The target was cell division protein ZapB from Gemmatimonadota.

Target sequence: MTSPYERPDTPELERLERLLALVEEELAGWRARCLKAEQEVGQRSGKGGASGAELQQARQRIGLLESENRLLHQRIAAVREQIERLRTRIRFVEEHGTGDAA

Starting minibinder: SVEEFEAMEEDLDIIEENAREILKILSEMPEKSEKIKEIIELLKEDLEMIKKFKEKVKKIKKELEK

Modelled complex:
């Protein structure tokens, strides 16, 4: 016997998963911009255009951005795992009822 | 059973906590694209829906404990 309701919790979880996929796409773009900025700083250092202090500050800012990117990926992975566990529980409860039969 | 709904509540707590941290990191970004701004607003909406879902689970759990 399938669930009588149209998965009200499933649309909520699907929306969250889509949002997290969009976050990952934006993070990939952000990471690419950080790598490009790091490459430009390195080229200027080789040509004598940037001071050592400016190079160090740019590398520190890029490092912080990369750390935030890694933290976001870890959080997104955690949410995905918990969503899958929750889906399994919801399907089990829907297939076995919540108390209407009792 | 009560145990199944307790596990659901725990799963929702973890989802909400991590989603809230994601929202915080995105909100604190110094330069945000228009897409990031839209994602922030949609994520706020999903957090509200998760809170409502969590309240439903709490109600069912309390009914089963009677």

All structures and binding effects here were predicted by a model rather than measured, so experiments might show something different.

## Round 1: I15Y+F53Y

I15Y+F53Y gave a large predicted loss against the starting design. The binder's Ile15, on helix 1, had rested against target Gln82, Ile83 and Leu86, while Phe53, on helix 2, met target Ile90. The variant could not be placed reliably on the target. Tyrosine may have crowded position 15 or brought a hydroxyl into greasy surroundings at 53, and neither swap was kept.

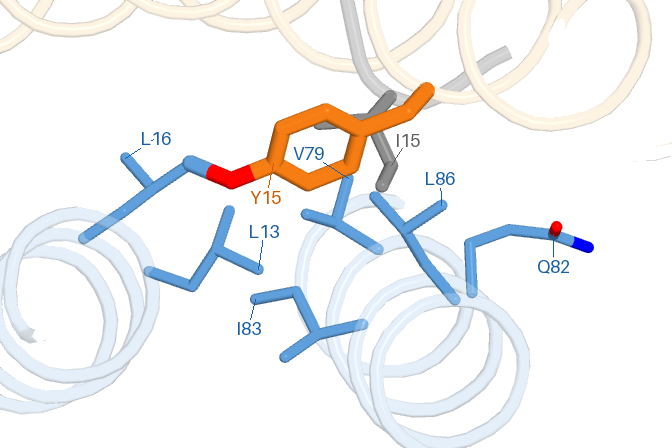
I15Y, with the old side chain gray, the new one orange, and target residues including Gln82, Ile83 and Leu86 blue. Dashes in these pictures mark polar contacts in a single prediction; the description keeps to bonds found in a majority of the models.

## Round 2: L12F+L64H

With L12F+L64H, predicted binding was essentially unchanged, so the starting design remained the current lead. The binder's Phe12 touched target Leu86 just as leucine had, finding no new partner for its ring. His64, near the end of helix 2, reached target Thr98 where leucine had made no consistent contact, but the binder's Phe53 lost target Ile90.

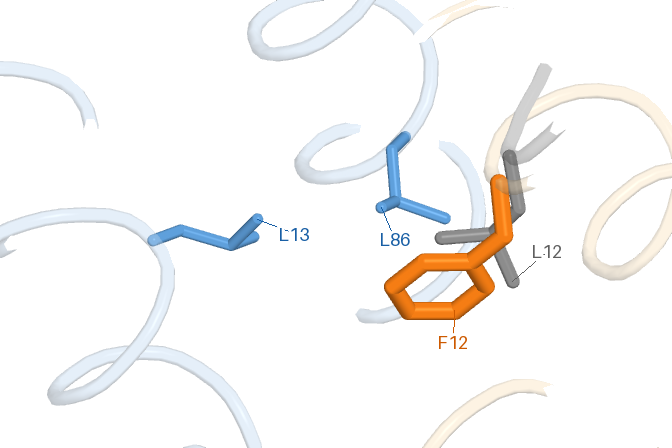
L12F beside target Leu13 and Leu86.

## Round 3: L43F+I50F

L43F+I50F left the design about as likely to bind, by the model, and was not carried forward. On binder helix 2, Phe43 kept target Leu19 and added Leu16. Ile50 had only grazed target Leu16, whereas Phe50 lay against Glu12, Leu13 and Leu16. Aromatic rings are a reasonable match for this leucine-rich stretch, and the contacts did not explain why the extra packing brought no benefit.

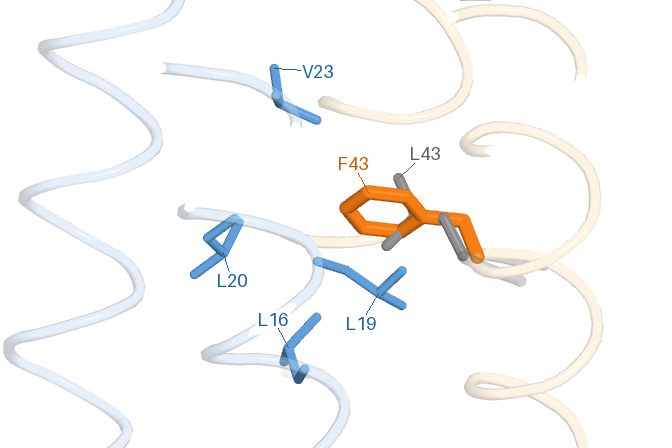
L43F with target Leu16, Leu19, Leu20 and Val23.

## Round 4: E4W+K35E

E4W+K35E was predicted to impair binding and was dropped. The binder's Glu4 had formed a salt bridge with target Arg89 and leaned on Phe92, and its Lys35 had lain against target Glu26. No dependable arrangement emerged for the variant. A glutamate at 35 could have been repelled by Glu26, although a poorly fitting tryptophan at 4 was also possible.

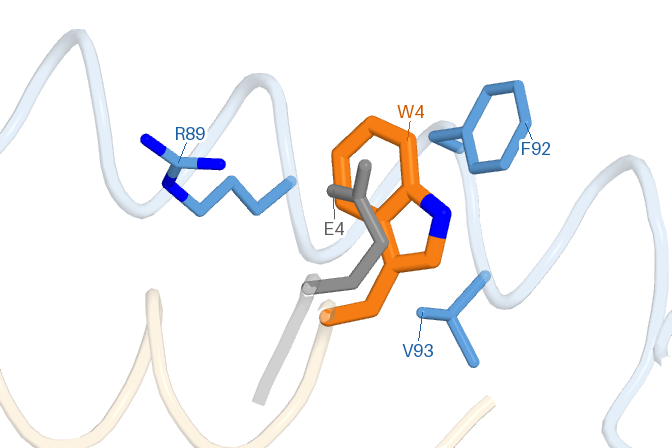
E4W near target Arg89, Phe92 and Val93.

## Round 5: F5L+A7W

The F5L+A7W variant was less likely to bind, by the model, so the current lead stood. Early in binder helix 1, Phe5 had contacted target Val93, and Ala7 had sat against target Arg89. The new complex was too uncertain to interpret. Leucine may have lacked the ring's reach, or tryptophan may have crowded an arginine that paired with the binder's Glu4 and Asp11.

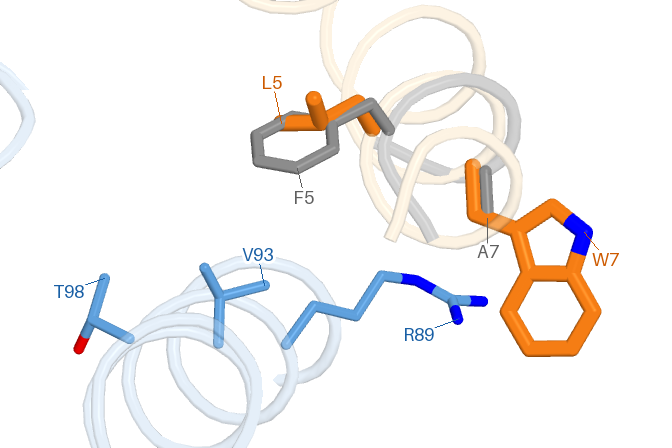
F5L+A7W with target Arg89, Val93 and Thr98.

## Round 6: I22M+L42G

I22M+L42G came out as a predicted loss and was set aside. The binder's Ile22 had nestled among target Leu72, Arg75 and Ile76, and Leu42 had covered target Leu19. The model gave no trustworthy placement afterward. Glycine removes a hydrophobic side chain and tends to destabilize helices, which made L42G a plausible cause, though this round did not separate the swaps.

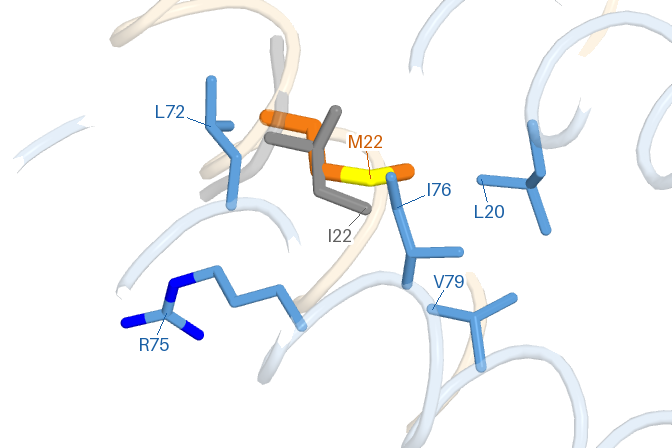
I22M among target Leu72, Arg75, Ile76 and Val79.

## Round 7: I36V+F53Y

The design carrying I36V+F53Y was predicted to bind more weakly and was not kept. On binder helix 2, Ile36 had touched target Glu26 and Phe53 had touched Ile90; where their replacements sat was unclear. F53Y had now appeared in another predicted loss, consistent with a hydroxyl being unwelcome near Ile90, but the shorter valine could also have contributed.

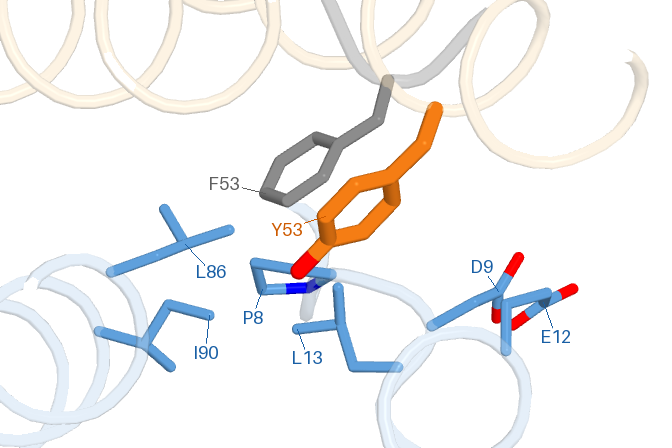
F53Y with target Glu12, Leu13, Leu86 and Ile90.

## Round 8: I14H+I25M

I14H+I25M made no real difference to predicted binding, leaving the starting design in place. The binder's His14 met target Gln82 as isoleucine had, while the longer Met25 kept target Leu71 and Leu72 and extended to Glu68. Elsewhere, binder Ile15 gained a backbone hydrogen bond to Gln82, and Phe53 lost target Ile90. Both swapped positions on helix 1 seemed fairly tolerant.

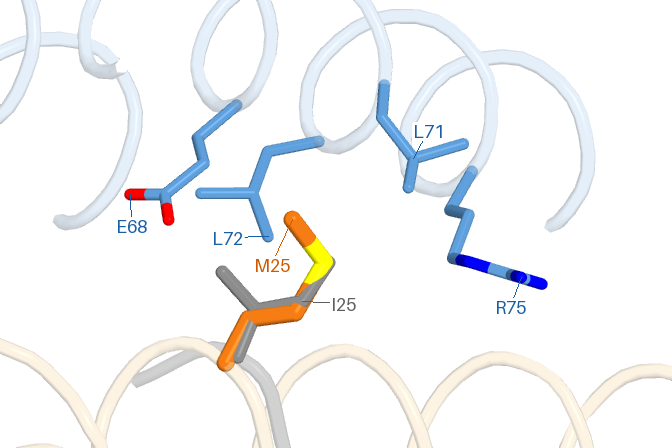
I25M alongside target Glu68, Leu71, Leu72 and Arg75.

## Round 9: D11E+K66Q

D11E+K66Q was predicted to improve binding, and this variant became the current lead. The binder's Asp11 had touched target Leu86 and formed a salt bridge with Arg89. Glu11 preserved both and also packed along Arg89, suggesting that its extra methylene let it lie against the arginine while still pairing charges. Neither lysine nor glutamine at the binder's C-terminus made a lasting target contact. D11E was therefore the likelier contributor, although removing a positive charge might also have mattered.

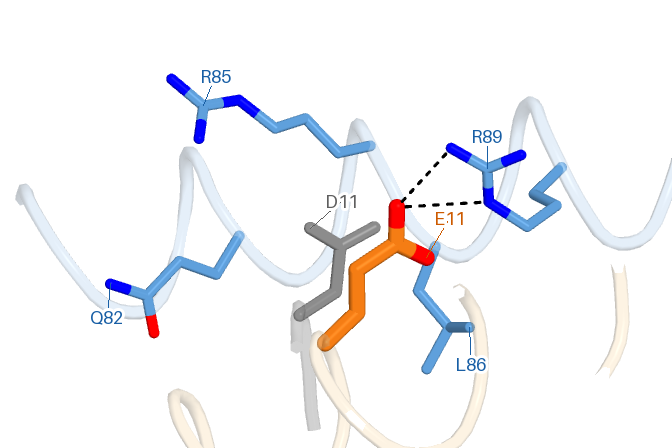
D11E with target Gln82, Arg85, Leu86 and Arg89.

## Round 10: L12F+I15L

Adding L12F+I15L made the design far less likely to bind, by the model, and both swaps were discarded. Binder position 12 still met target Leu86. Ile15 had contacted target Gln82, Ile83 and Leu86, with a backbone hydrogen bond to Gln82; Leu15 kept only Leu86 of these and picked up Leu16 and Val79. The binder's Met8 also lost Leu86, and new salt bridges to target Arg85 and Arg15 did not compensate. Since L12F had seemed tolerated in round 2, suspicion fell on losing isoleucine's beta-branched shape at 15.

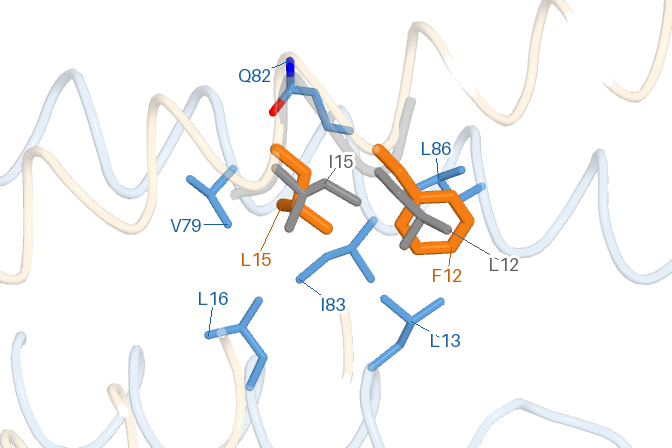
L12F+I15L amid target Leu16, Val79, Gln82, Ile83 and Leu86.

## Round 11: M8F+I36Y

For M8F+I36Y, the result was a large predicted loss, and the current lead was retained. The binder's Met8 had fitted among target Leu86, Arg89, Ile90 and Val93, with Ile36 against target Glu26. The variant had no convincing bound position. A rigid ring may not have fitted where flexible methionine did, and tyrosine may have been too bulky at 36.

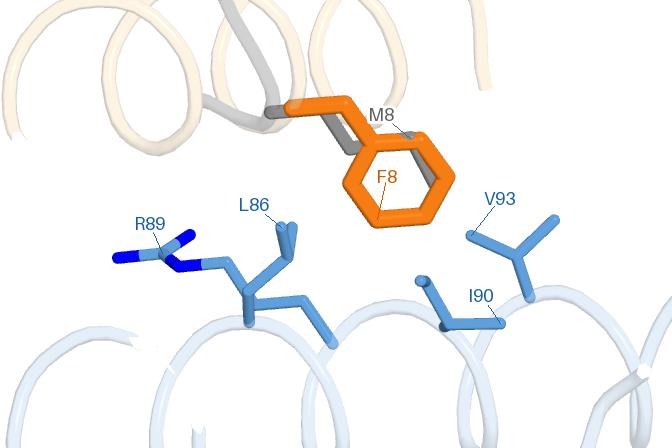
M8F among target Leu86, Arg89, Ile90 and Val93.

## Round 12: L26F+M49A

L26F+M49A was predicted to bind about as well as the current lead and was not adopted. The binder's Phe26 retained leucine's contact with target Val23 and also reached Leu72. Ala49 kept target Glu12 but lost methionine's contact with Arg15. Meanwhile, binder Asp46 formed a salt bridge with that arginine, and Ile39 parted from target Leu22. Packing added at one site may have offset packing lost at others.

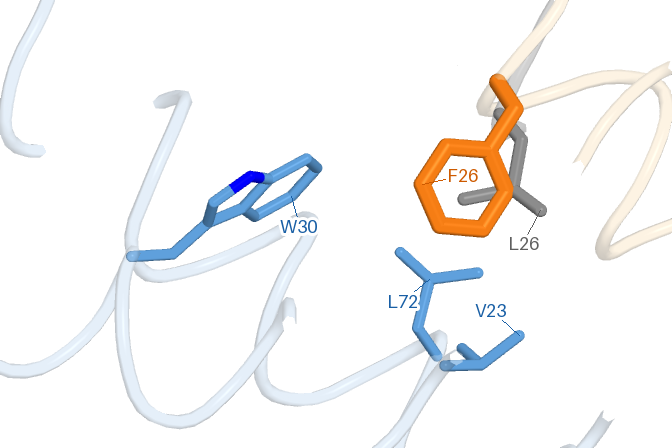
L26F near target Val23, Trp30 and Leu72.

## Round 13: L43A+F53Y

L43A+F53Y was predicted to impair binding severely and went no further. The swapped binder residues kept their target partners: Leu19 for position 43, and Glu12 and Ile90 for 53. Elsewhere, despite some new contacts, the binder's Met8, Leu42 and Asp46 stopped packing against target Val93, Leu19 and Leu16, respectively. Alanine may have left a gap that unsettled the interface. Every variant containing Tyr53 had also fared poorly, though that swap was never tested alone.

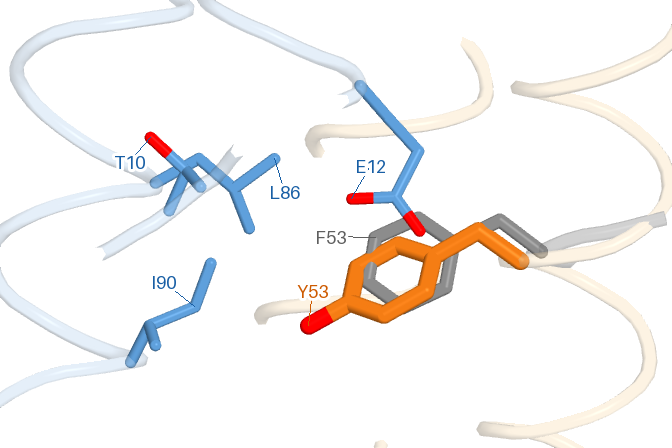
F53Y beside target Thr10, Glu12, Leu86 and Ile90.

## Round 14: I22M+L26F

With I22M+L26F, the design was predicted to bind more tightly and took over as the current lead. Late in binder helix 1, Phe26 reached beyond target Val23 to Trp30 and Leu72, while Met22 held target Leu72 and Arg75 but gave up Ile76. The binder's Ile15 added target Val79, and Asp46 traded packing for a salt bridge with target Arg15.

The ring plausibly helped by spanning hydrophobic residues from distant parts of the target's sequence. Each swap had appeared earlier without a gain, suggesting either that L42G and M49A had held them back or that they worked best together.

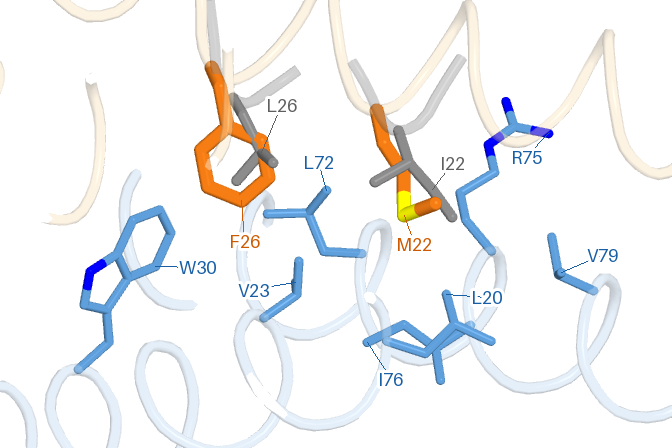
I22M+L26F with target Val23, Trp30, Leu72, Arg75 and Ile76.

## Round 15: N18W+I36H

N18W+I36H produced a large predicted loss, and neither swap was retained. The binder's Asn18 had hydrogen-bonded to target Arg75 and touched Val79. Trp18 lost that bond and spread across target Leu19, Leu20, Val23, Ile76 and Val79. His36 only brushed target Glu26, where isoleucine had packed. Binder Met22 also lost Arg75 and Phe26 lost target Trp30, so the large indole may have won its contacts by displacing its neighbors.

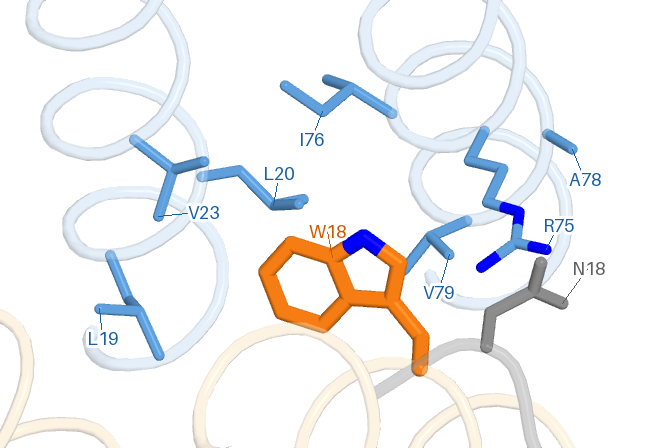
N18W with target Leu19, Leu20, Val23, Arg75, Ile76 and Val79.

## Round 16: E4M+I36S

E4M+I36S brought a predicted gain and became the current lead. The binder's Met4 gave up glutamate's salt bridge with target Arg89 but still lay against Arg89, Phe92 and Val93, a largely nonpolar surface that should suit methionine. Ser36 replaced packing against target Glu26 with a hydrogen bond, and Ser33, in the binder's loop, bonded to the same glutamate. Binder Glu45 gained a backbone hydrogen bond to target Arg15, while Met8 lost Val93. A small hydrogen-bond donor probably matched Glu26 better than a greasy or bulky group, although neither swap was isolated.

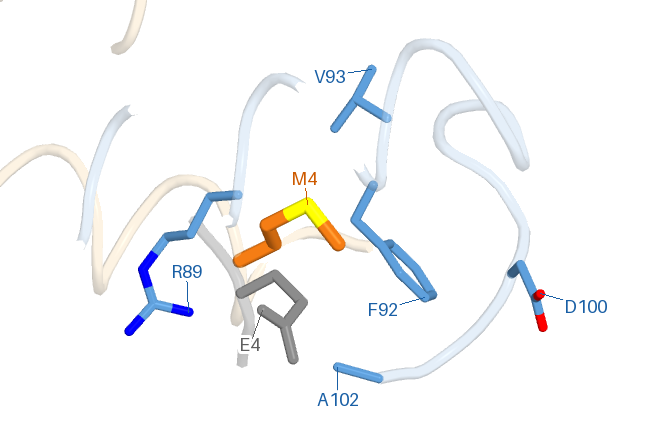
E4M beside target Arg89, Phe92 and Val93.

## The resulting design and what ZapB wanted

The best design overall combined E4M+D11E+I22M+L26F+I36S+K66Q and was predicted to bind far more tightly than the starting one.

Final sequence: SVEMFEAMEEELDIIEENAREMLKIFSEMPEKSEKSKEIIELLKEDLEMIKKFKEKVKKIKKELEQ

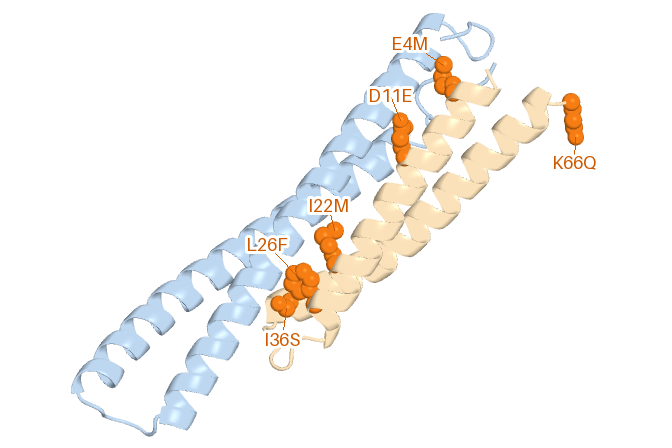
The whole final complex, with the target pale blue, the binder pale orange, and side chains that differ from the start as orange spheres.

The predictions favored a closely fitted hydrophobic face with polar partners for the target's charges. On binder helix 1, that meant methionines at 4 and 8 along the target's Leu86 to Val93 stretch, glutamate at 11 for Arg89, isoleucine at 15 near Val79 and Gln82, and asparagine at 18 for Arg75. Flexible methionine at 22 went with an aromatic ring at 26 that joined target Val23, Trp30 and Leu72. On helix 2, the favored design offered a small hydroxyl at 36 to target Glu26, lysine at 35 to Glu25, leucines at 42 and 43 to Leu19, and an acid at 46 to Arg15.

The predictions disfavored variants with large rings at binder positions 4, 7, 8, 15, 18 or 36, leucine at 15, an acid at 35, tyrosine at 53, or very small residues at 42 or 43. Because swaps came in pairs, these preferences remained inferences. Simply touching more of the target did not reliably improve predicted binding.